Shaping a minibinder to an SRPBCC family protein

The binder covers a largely nonpolar surface on an SRPBCC family protein from Actinomycetota, formed by one face of a helix and the neighboring loops and strands. It is a 69-residue minibinder that meets this surface mainly through its first two helices.

Target sequence: MASIRRSQHIAAQADDVWALVGDAGRLAEWFPGLSDVTVEGTIRTVTLGSGIPLTEEIVTCDPISRRFAYSITGGLLRHHRGTIDVFDLGDGTTLVSYATDAEPDVMALVIGGAAGAGLRNVKALLEHDSTSGATQLIEGNT

Starting binder: SLSPRERQKLPIFRDMLDGMLRRMSAEEVPEAEVANYRKILRYFGQTPDDLKRRHPDNPNVVALADRLR

A model of the two together, with the target as the first chain:
């Protein structure tokens, strides 16, 4: 079991970040390699660029703590958990953490890399949308 | 080495890898991440030249492949 975490500072309000990453149906707007996403209850079906469907279960979607967690199902991975946490920094900016736990270990690296790229896309989308002078500083990214 | 079940899943895992690579950032990849890509290539039985072949139009992937040598 490997556990990989990527983080991203975003010069946008936490509620705006959560409206994107906390909405299970909007995953293809920012997570790379997906051509379609559908949600029925707690079951999310993602379609890879090749057309292959994957099924996921939404485990947590908590707007109070701003935590979204899910698992790829159907036996593709021996274990998988994706966890997104959105933290209001109190200065009009946000920190997002995206943890990927998976077995086999290499798939934590692959999915975790995609998650990191996805977080960079979230930053790009939301900082362009929120440039109307309400955002004062863009913090360095680590 | 891969189990027979893991080998059956390789096409799906490779498609997931290719999806990630299509959106690779122009930002310089940290050395710790380069080590991760070497582990990934070893798992898929691929070389850095295989990455170039699969993503010939992506300069960020080509640059990564050159660092993996």

All structures and binding effects here are computed estimates that no experiment has tested. Each design makes replacements in the binder and is compared with the baseline, the highest-ranking design up to that point.

What happens with lysine in place of Arg22 and serine in place of Glu33?

Prediction: The design ranks about the same, so the baseline stays. Arg22 only grazes the target, and lysine makes no lasting contact. Serine loses the salt bridge to the target's Arg6, but the binder's Glu28 takes it over, which may compensate.

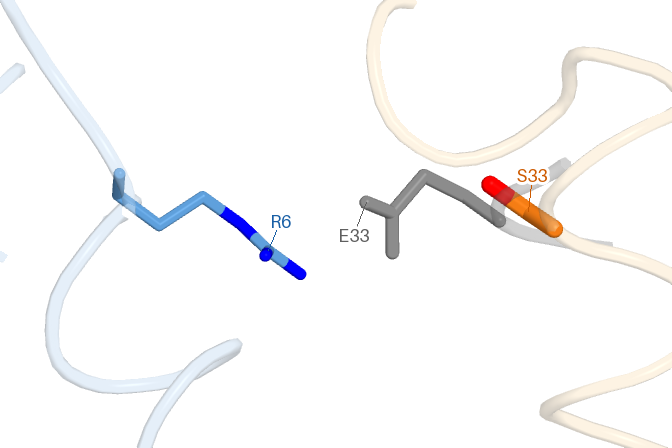
Serine in place of Glu33 near the target's Arg6, with the old side chain gray, the new one orange and target residues blue. These views use one predicted model apiece and draw its polar contacts as dashes; a bond that most other predictions lack is treated as absent in the text.

How does asparagine in place of Asp15 fare with phenylalanine in place of Ile40?

Prediction: It ranks far worse, and no reliable binding arrangement emerges. In the baseline, Asp15 hydrogen-bonds to the target's Ser50 and touches Leu48, while Ile40 rests on the target's Val106, Leu109 and Val110. Either the lost charge or the bulkier ring could be responsible.

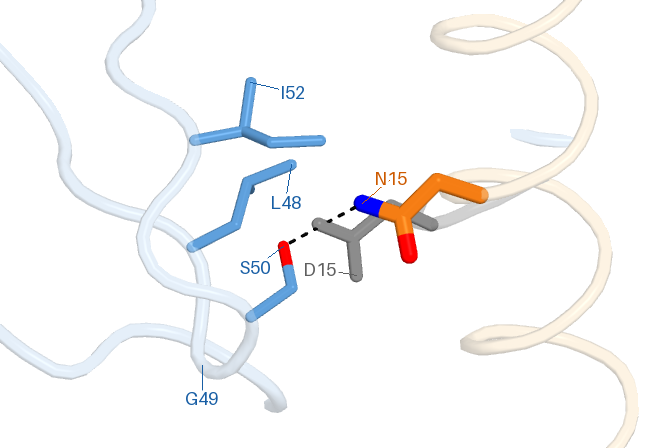
Asparagine in place of Asp15, with the target's Leu48, Gly49, Ser50 and Ile52.

What does threonine in place of Asn36 do?

Prediction: It is expected to diminish binding greatly. Both side chains touch the target's Leu109, so the contacts do not explain the loss.

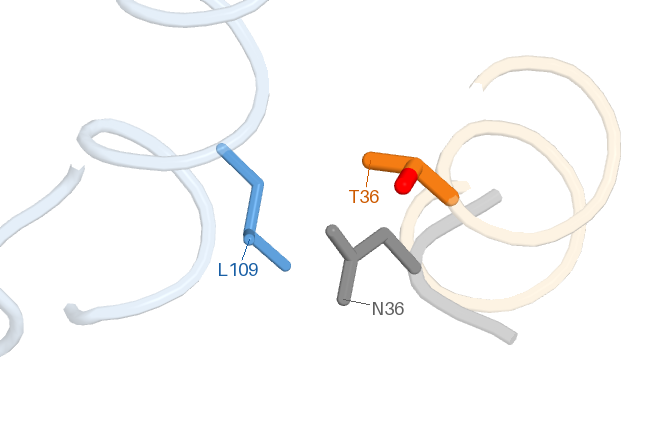
Threonine in place of Asn36, beside the target's Leu109.

What about glutamine in place of Arg23?

Prediction: This design ranks better and becomes the baseline. Glutamine keeps arginine's contact with the target's Pro32 and adds a hydrogen bond to the backbone of Gly33. The shorter, neutral side chain seems to put its amide at a suitable distance from this loop.

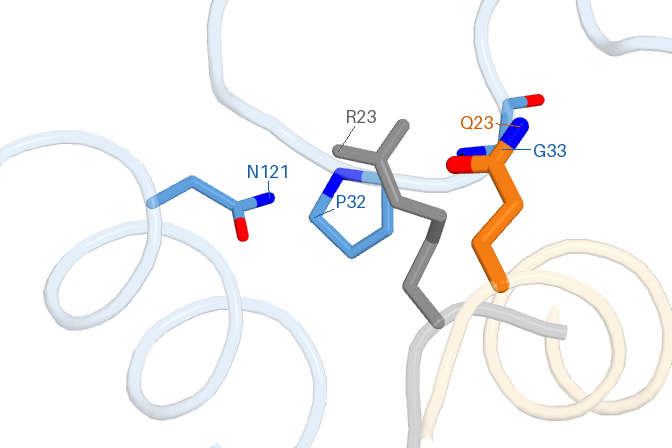
Glutamine in place of Arg23, with the target's Pro32, Gly33 and Asn121.

What follows from phenylalanine in place of Leu17 and tyrosine in place of Asn60?

Prediction: The ranking hardly moves, and neither replacement is kept. The ring makes fuller contact with the target's Val110 than leucine does, while position 60 has no lasting contact either way. The binder's Gln23 settles against the target's Gly33, but Met20 leaves the target's Gly113.

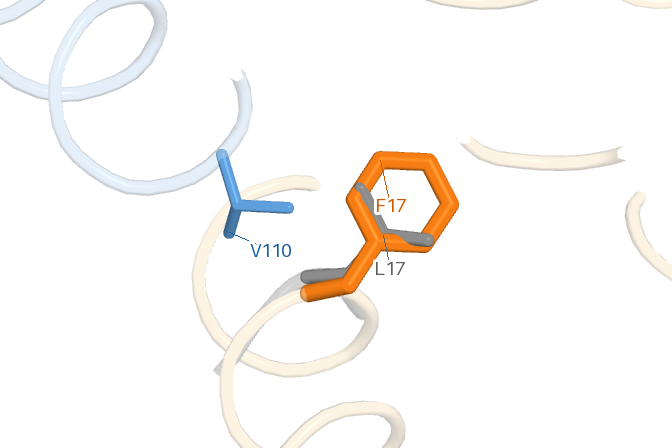
Phenylalanine in place of Leu17, beside the target's Val110.

How do leucine in place of Glu33 and tryptophan in place of Tyr43 compare?

Prediction: The design is predicted to bind more weakly. Tryptophan keeps tyrosine's contact with the target's Val106 and also reaches Pro104. Leucine gives up the salt bridge to the target's Arg6, which Glu28 again takes over, and the binder's Glu6 loses its bridge to the target's Arg78. A wider aromatic contact is apparently not enough here.

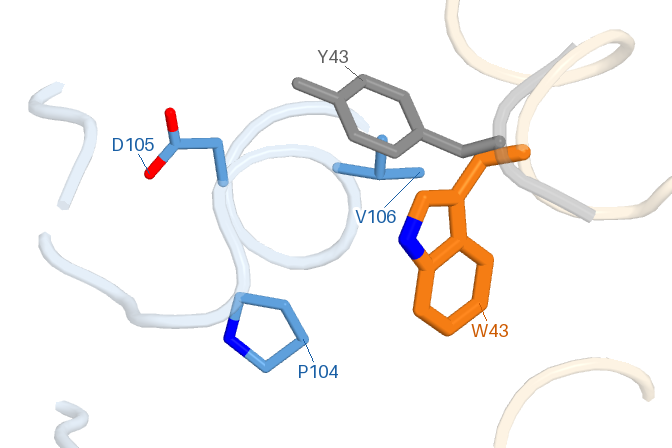
Tryptophan in place of Tyr43, with the target's Pro104, Asp105 and Val106.

What happens with glutamine in place of Phe13 and tyrosine in place of Asn60?

Prediction: The pair is predicted to boost binding, and both enter the baseline. Phenylalanine lies against the target's Leu76, Leu77, Pro104 and Met107. Glutamine retains Leu76 and Met107 and hydrogen-bonds to the Leu76 backbone, as the binder's Lys9 previously did. The binder's Met20 trades the target's Gly113 for Phe31 and Val110. Tyr60 makes no lasting contact, so glutamine is the likelier cause, though it is never tried alone.

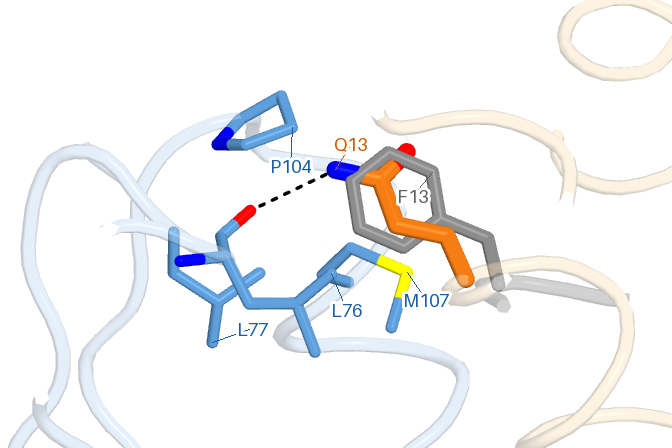
Glutamine in place of Phe13, with the target's Leu76, Leu77, Pro104 and Met107.

Where do leucine in place of Ala26 and leucine in place of Tyr43 lead?

Prediction: The design ranks far worse and binds differently in the model. Position 26, which only brushed the target's Arg120, now meets Ala2, Ile4 and Leu109. Position 43 leaves the target's Pro104 and Val106 for Leu89. The new greasy side chain or the missing ring may encourage this rearrangement.

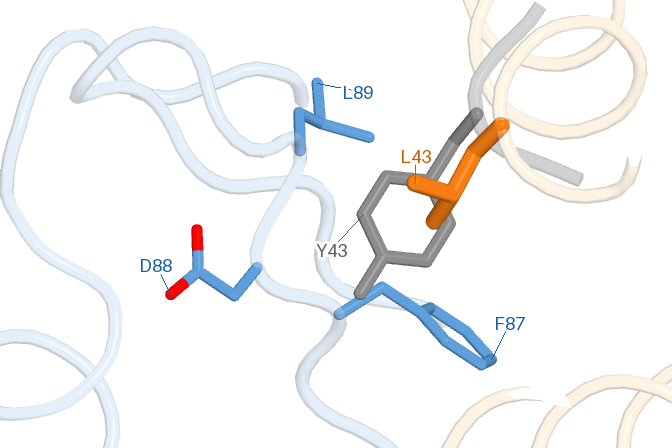
Leucine in place of Tyr43, with the old binder laid onto the new pose near the target's Phe87, Asp88 and Leu89.

What does methionine in place of Ile12 change?

Prediction: Binding is expected to stay much the same, and isoleucine remains. Methionine keeps the contacts with the target's Ile52 and Leu76 and extends to Leu54. Perhaps offsetting this, the binder's Asp15 leaves the target's Ile52, and Met16 leaves the target's Met107.

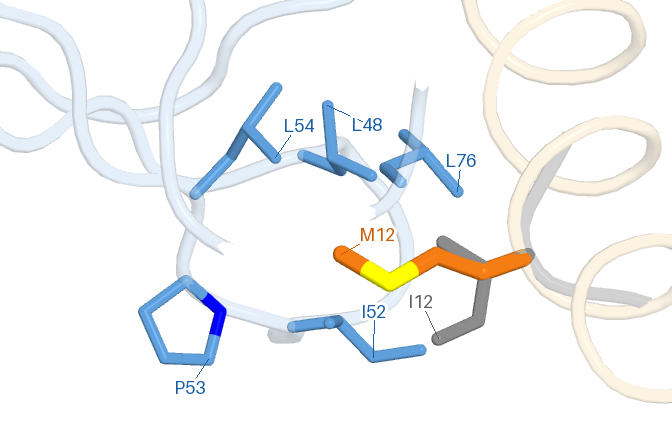
Methionine in place of Ile12, with the target's Leu48, Ile52, Pro53, Leu54 and Leu76.

What about alanine in place of Glu27 and glycine in place of Glu28?

Prediction: The design ranks far worse, with no dependable placement on the target. Neither glutamate in this binder loop has a lasting target contact, so direct contacts offer no explanation. Lost negative charge or a looser loop might matter.

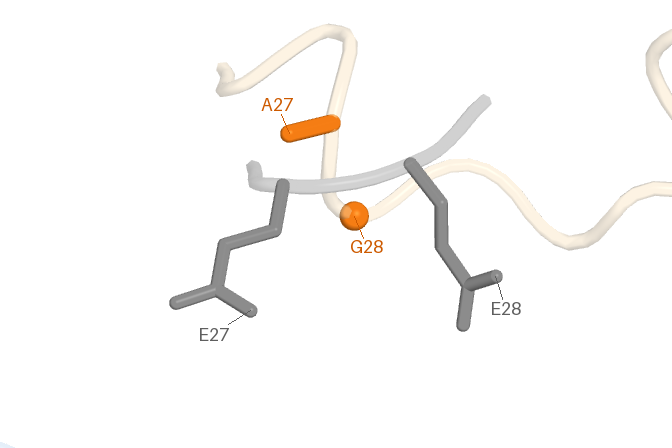
Alanine in place of Glu27 and glycine in place of Glu28, laid onto the earlier pose, with no target residue close enough to draw.

What happens with arginine back in place of Gln23?

Prediction: Much weaker binding is expected. Arginine still touches the target's Pro32 but lacks the hydrogen bond to Gly33. The binder's Met20 also loses the target's Phe31 and Val110, and Met24 loses the target's Ala117. Glutamine therefore seems to help seat its neighbors.

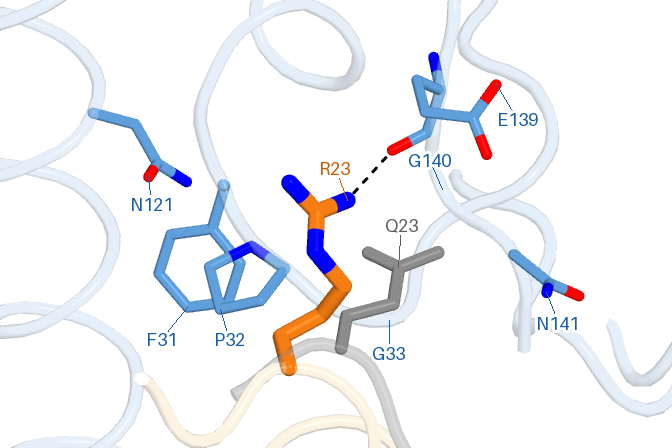
Arginine in place of Gln23, with target residues including Phe31, Pro32, Gly33 and Asn121.

How does leucine in place of Met20 fare with tryptophan in place of Glu33?

Prediction: Together they are predicted to diminish binding sharply. Methionine reaches the target's Phe31, Val110, Ile111 and Ala114, whereas leucine meets only Gly113 and Ala114. Tryptophan exchanges the bridge to the target's Arg6 for contact with Leu109. The binder's Glu27 pairs with the target's Arg120, but Gln23 loses its hydrogen bond, and the binder's Met24 and Lys39 lose contacts too.

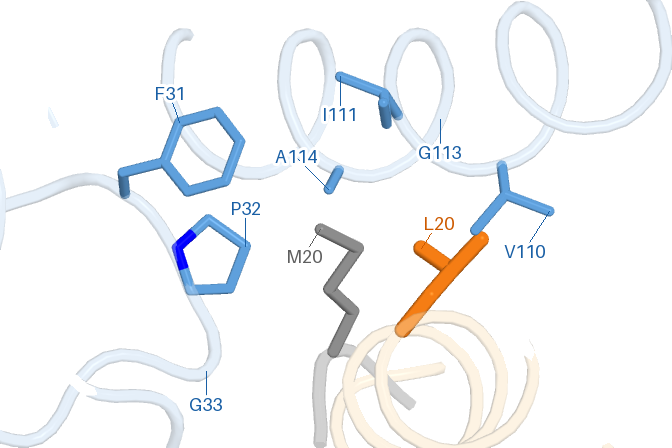
Leucine in place of Met20, with target residues including Phe31, Val110, Ile111, Gly113 and Ala114.

And valine in place of both Met20 and Glu33?

Prediction: This ranks far worse. Val20 retains only the target's Ala114, and Val33 touches the target's Leu109 instead of pairing with Arg6. The binder's Gln23 again loses its hydrogen bond. Methionine's long, flexible chain probably suits this hollow better than branched ones, although both comparisons also change position 33.

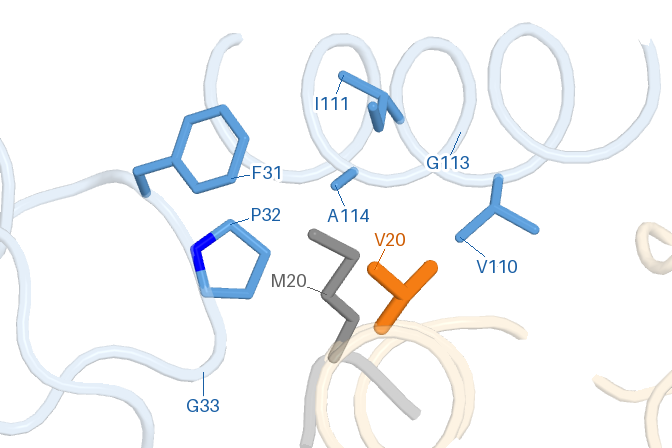
Valine in place of Met20, with target residues including Phe31, Val110, Ile111 and Ala114.

What follows from serine in place of Asp15 and phenylalanine in place of Tyr43?

Prediction: The design is predicted to bind far more weakly. Serine keeps the hydrogen bond to the target's Ser50 but loses Ile52, while phenylalanine preserves the contacts with the target's Pro104 and Val106. The binder shifts, pulling Met16 from the target's Leu54, Met20 from the target's Phe31, and Gln23 from its hydrogen bond. Which replacement causes the shift is unclear.

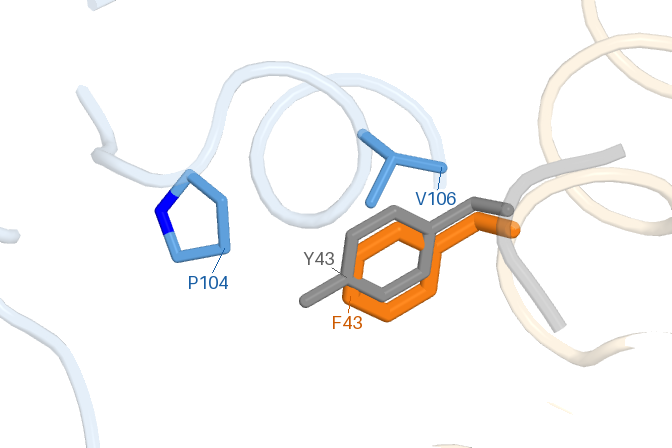
Phenylalanine in place of Tyr43, with the target's Pro104 and Val106.

What about glutamate in place of Lys9 and phenylalanine in place of Tyr43?

Prediction: A large drop in binding is predicted. Glutamate still touches the target's Leu76 but cannot donate lysine's hydrogen bond to the Gly75 backbone, which the binder's Arg5 now supplies. Phenylalanine keeps the target's Val106 but loses Pro104. The reversed charge may suit this loop poorly, though the missing tyrosine hydroxyl could also contribute.

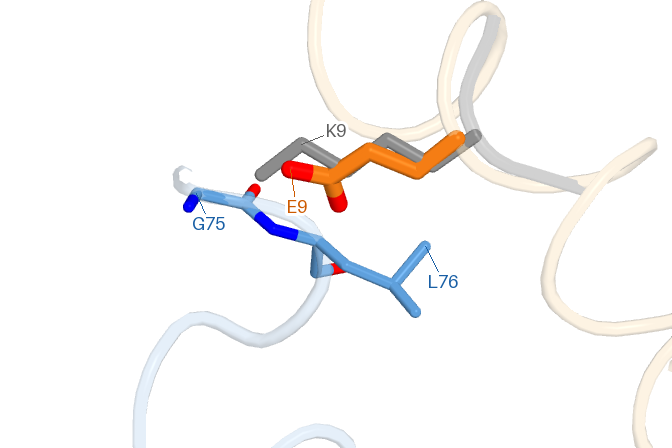
Glutamate in place of Lys9, with the target's Gly75 and Leu76.

How do arginine in place of Ile12 and leucine in place of Glu33 fare?

Prediction: They rank far worse and yield no trustworthy complex. Arginine brings a charge where isoleucine nestles against the target's Ile52 and Leu76, plausibly a poor match. Leucine also removes the glutamate that pairs with the target's Arg6, so the cause remains uncertain.

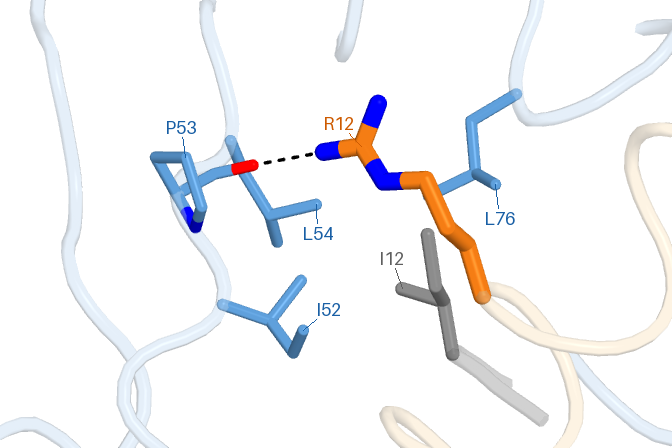
Arginine in place of Ile12, with the target's Ile52, Pro53, Leu54 and Leu76.

What does threonine in place of Gln23 do?

Prediction: It ranks worse. Threonine only skims the target's Pro32 and Gly33 and lacks the backbone hydrogen bond, while the binder's Met20 loses the target's Val110. Polarity alone seems insufficient without glutamine's reach.

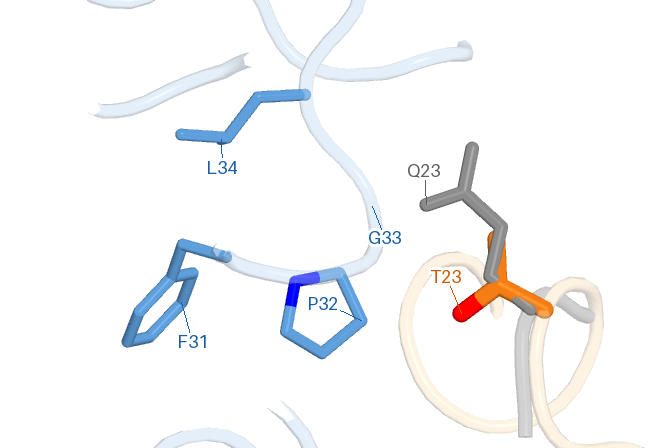
Threonine in place of Gln23, with the target's Phe31, Pro32, Gly33 and Leu34.

What happens with phenylalanine in place of Leu17 and serine in place of Gly19?

Prediction: The design is predicted to bind more tightly and becomes the baseline. Phenylalanine keeps leucine's contact with the target's Val110, and serine rests against the target's Gly33, which glycine scarcely reaches. The binder's Met16, Gln23 and Met24 gain contacts with the target's Leu76, Gly33 and Pro32 respectively, though Ile12 loses the target's Ile52. Phe17 brought no gain in its earlier pairing, which hints at serine filling a gap but does not isolate its effect.

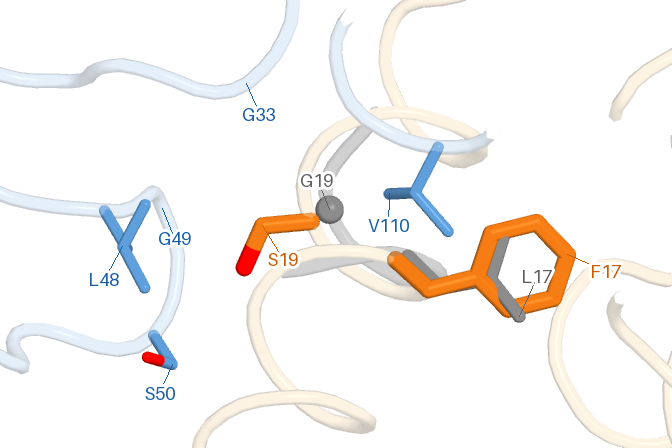
Phenylalanine in place of Leu17 and serine in place of Gly19, with the target's Gly33, Leu48, Gly49, Ser50 and Val110.

What about valine in place of Met24?

Prediction: It is predicted to diminish binding. Methionine spans the target's Pro32 and Ala117, while valine, apparently too short, touches only Pro32. The binder's Ser19 gains the target's Leu48, but Lys9 and Gln23 fit less closely against the target's Gly75 and Gly33.

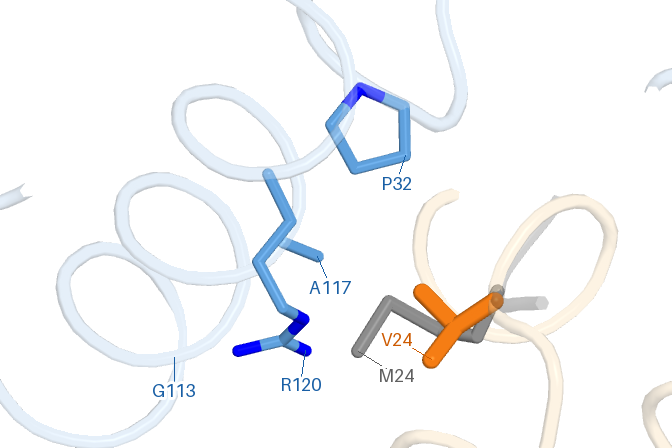
Valine in place of Met24, with the target's Pro32, Gly113, Ala117 and Arg120.

The best design overall carries Gln13, Phe17, Ser19, Gln23 and Tyr60. It ranks far better than the starting binder, and its interface is modeled with confidence.

Final binder: SLSPRERQKLPIQRDMFDSMLRQMSAEEVPEAEVANYRKILRYFGQTPDDLKRRHPDNPYVVALADRLR

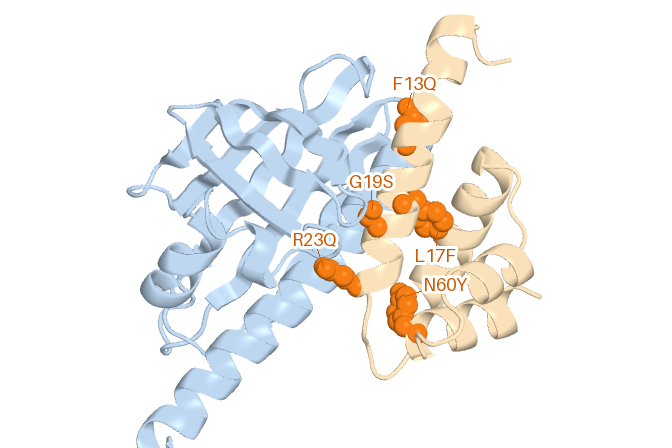
The final complex, with the target pale blue, the binder pale orange and side chains that differ from the start as orange spheres.

For this target, the predictions favor a nonpolar center edged by hydrogen bonds to loop backbones. The binder's Ile12, Met16, Phe17, Met20 and Ile40 cover the greasy surface around the target's Leu76, Met107 and Val110, with long methionines preferred at binder positions 20 and 24. Glutamine at binder position 23, bonding to the target's Gly33, is the best-supported choice, with little Ser19 beside it. The binder's Lys9 and Gln13 engage the target's Gly75 and Leu76, and its Asp15 meets the target's Ser50. Along the second binder helix, Asn36 and Tyr43 are worth keeping, while the Glu33 salt bridge appears dispensable when Glu28 can stand in.

The predictions disfavor arginine or threonine at binder position 23, valine at 24 and threonine at 36. Paired replacements also caution, less conclusively, against branched side chains at 20, positive charge at 12, negative charge at 9, nonpolar side chains at 33, and removing Asp15 or the loop glutamates at 27 and 28.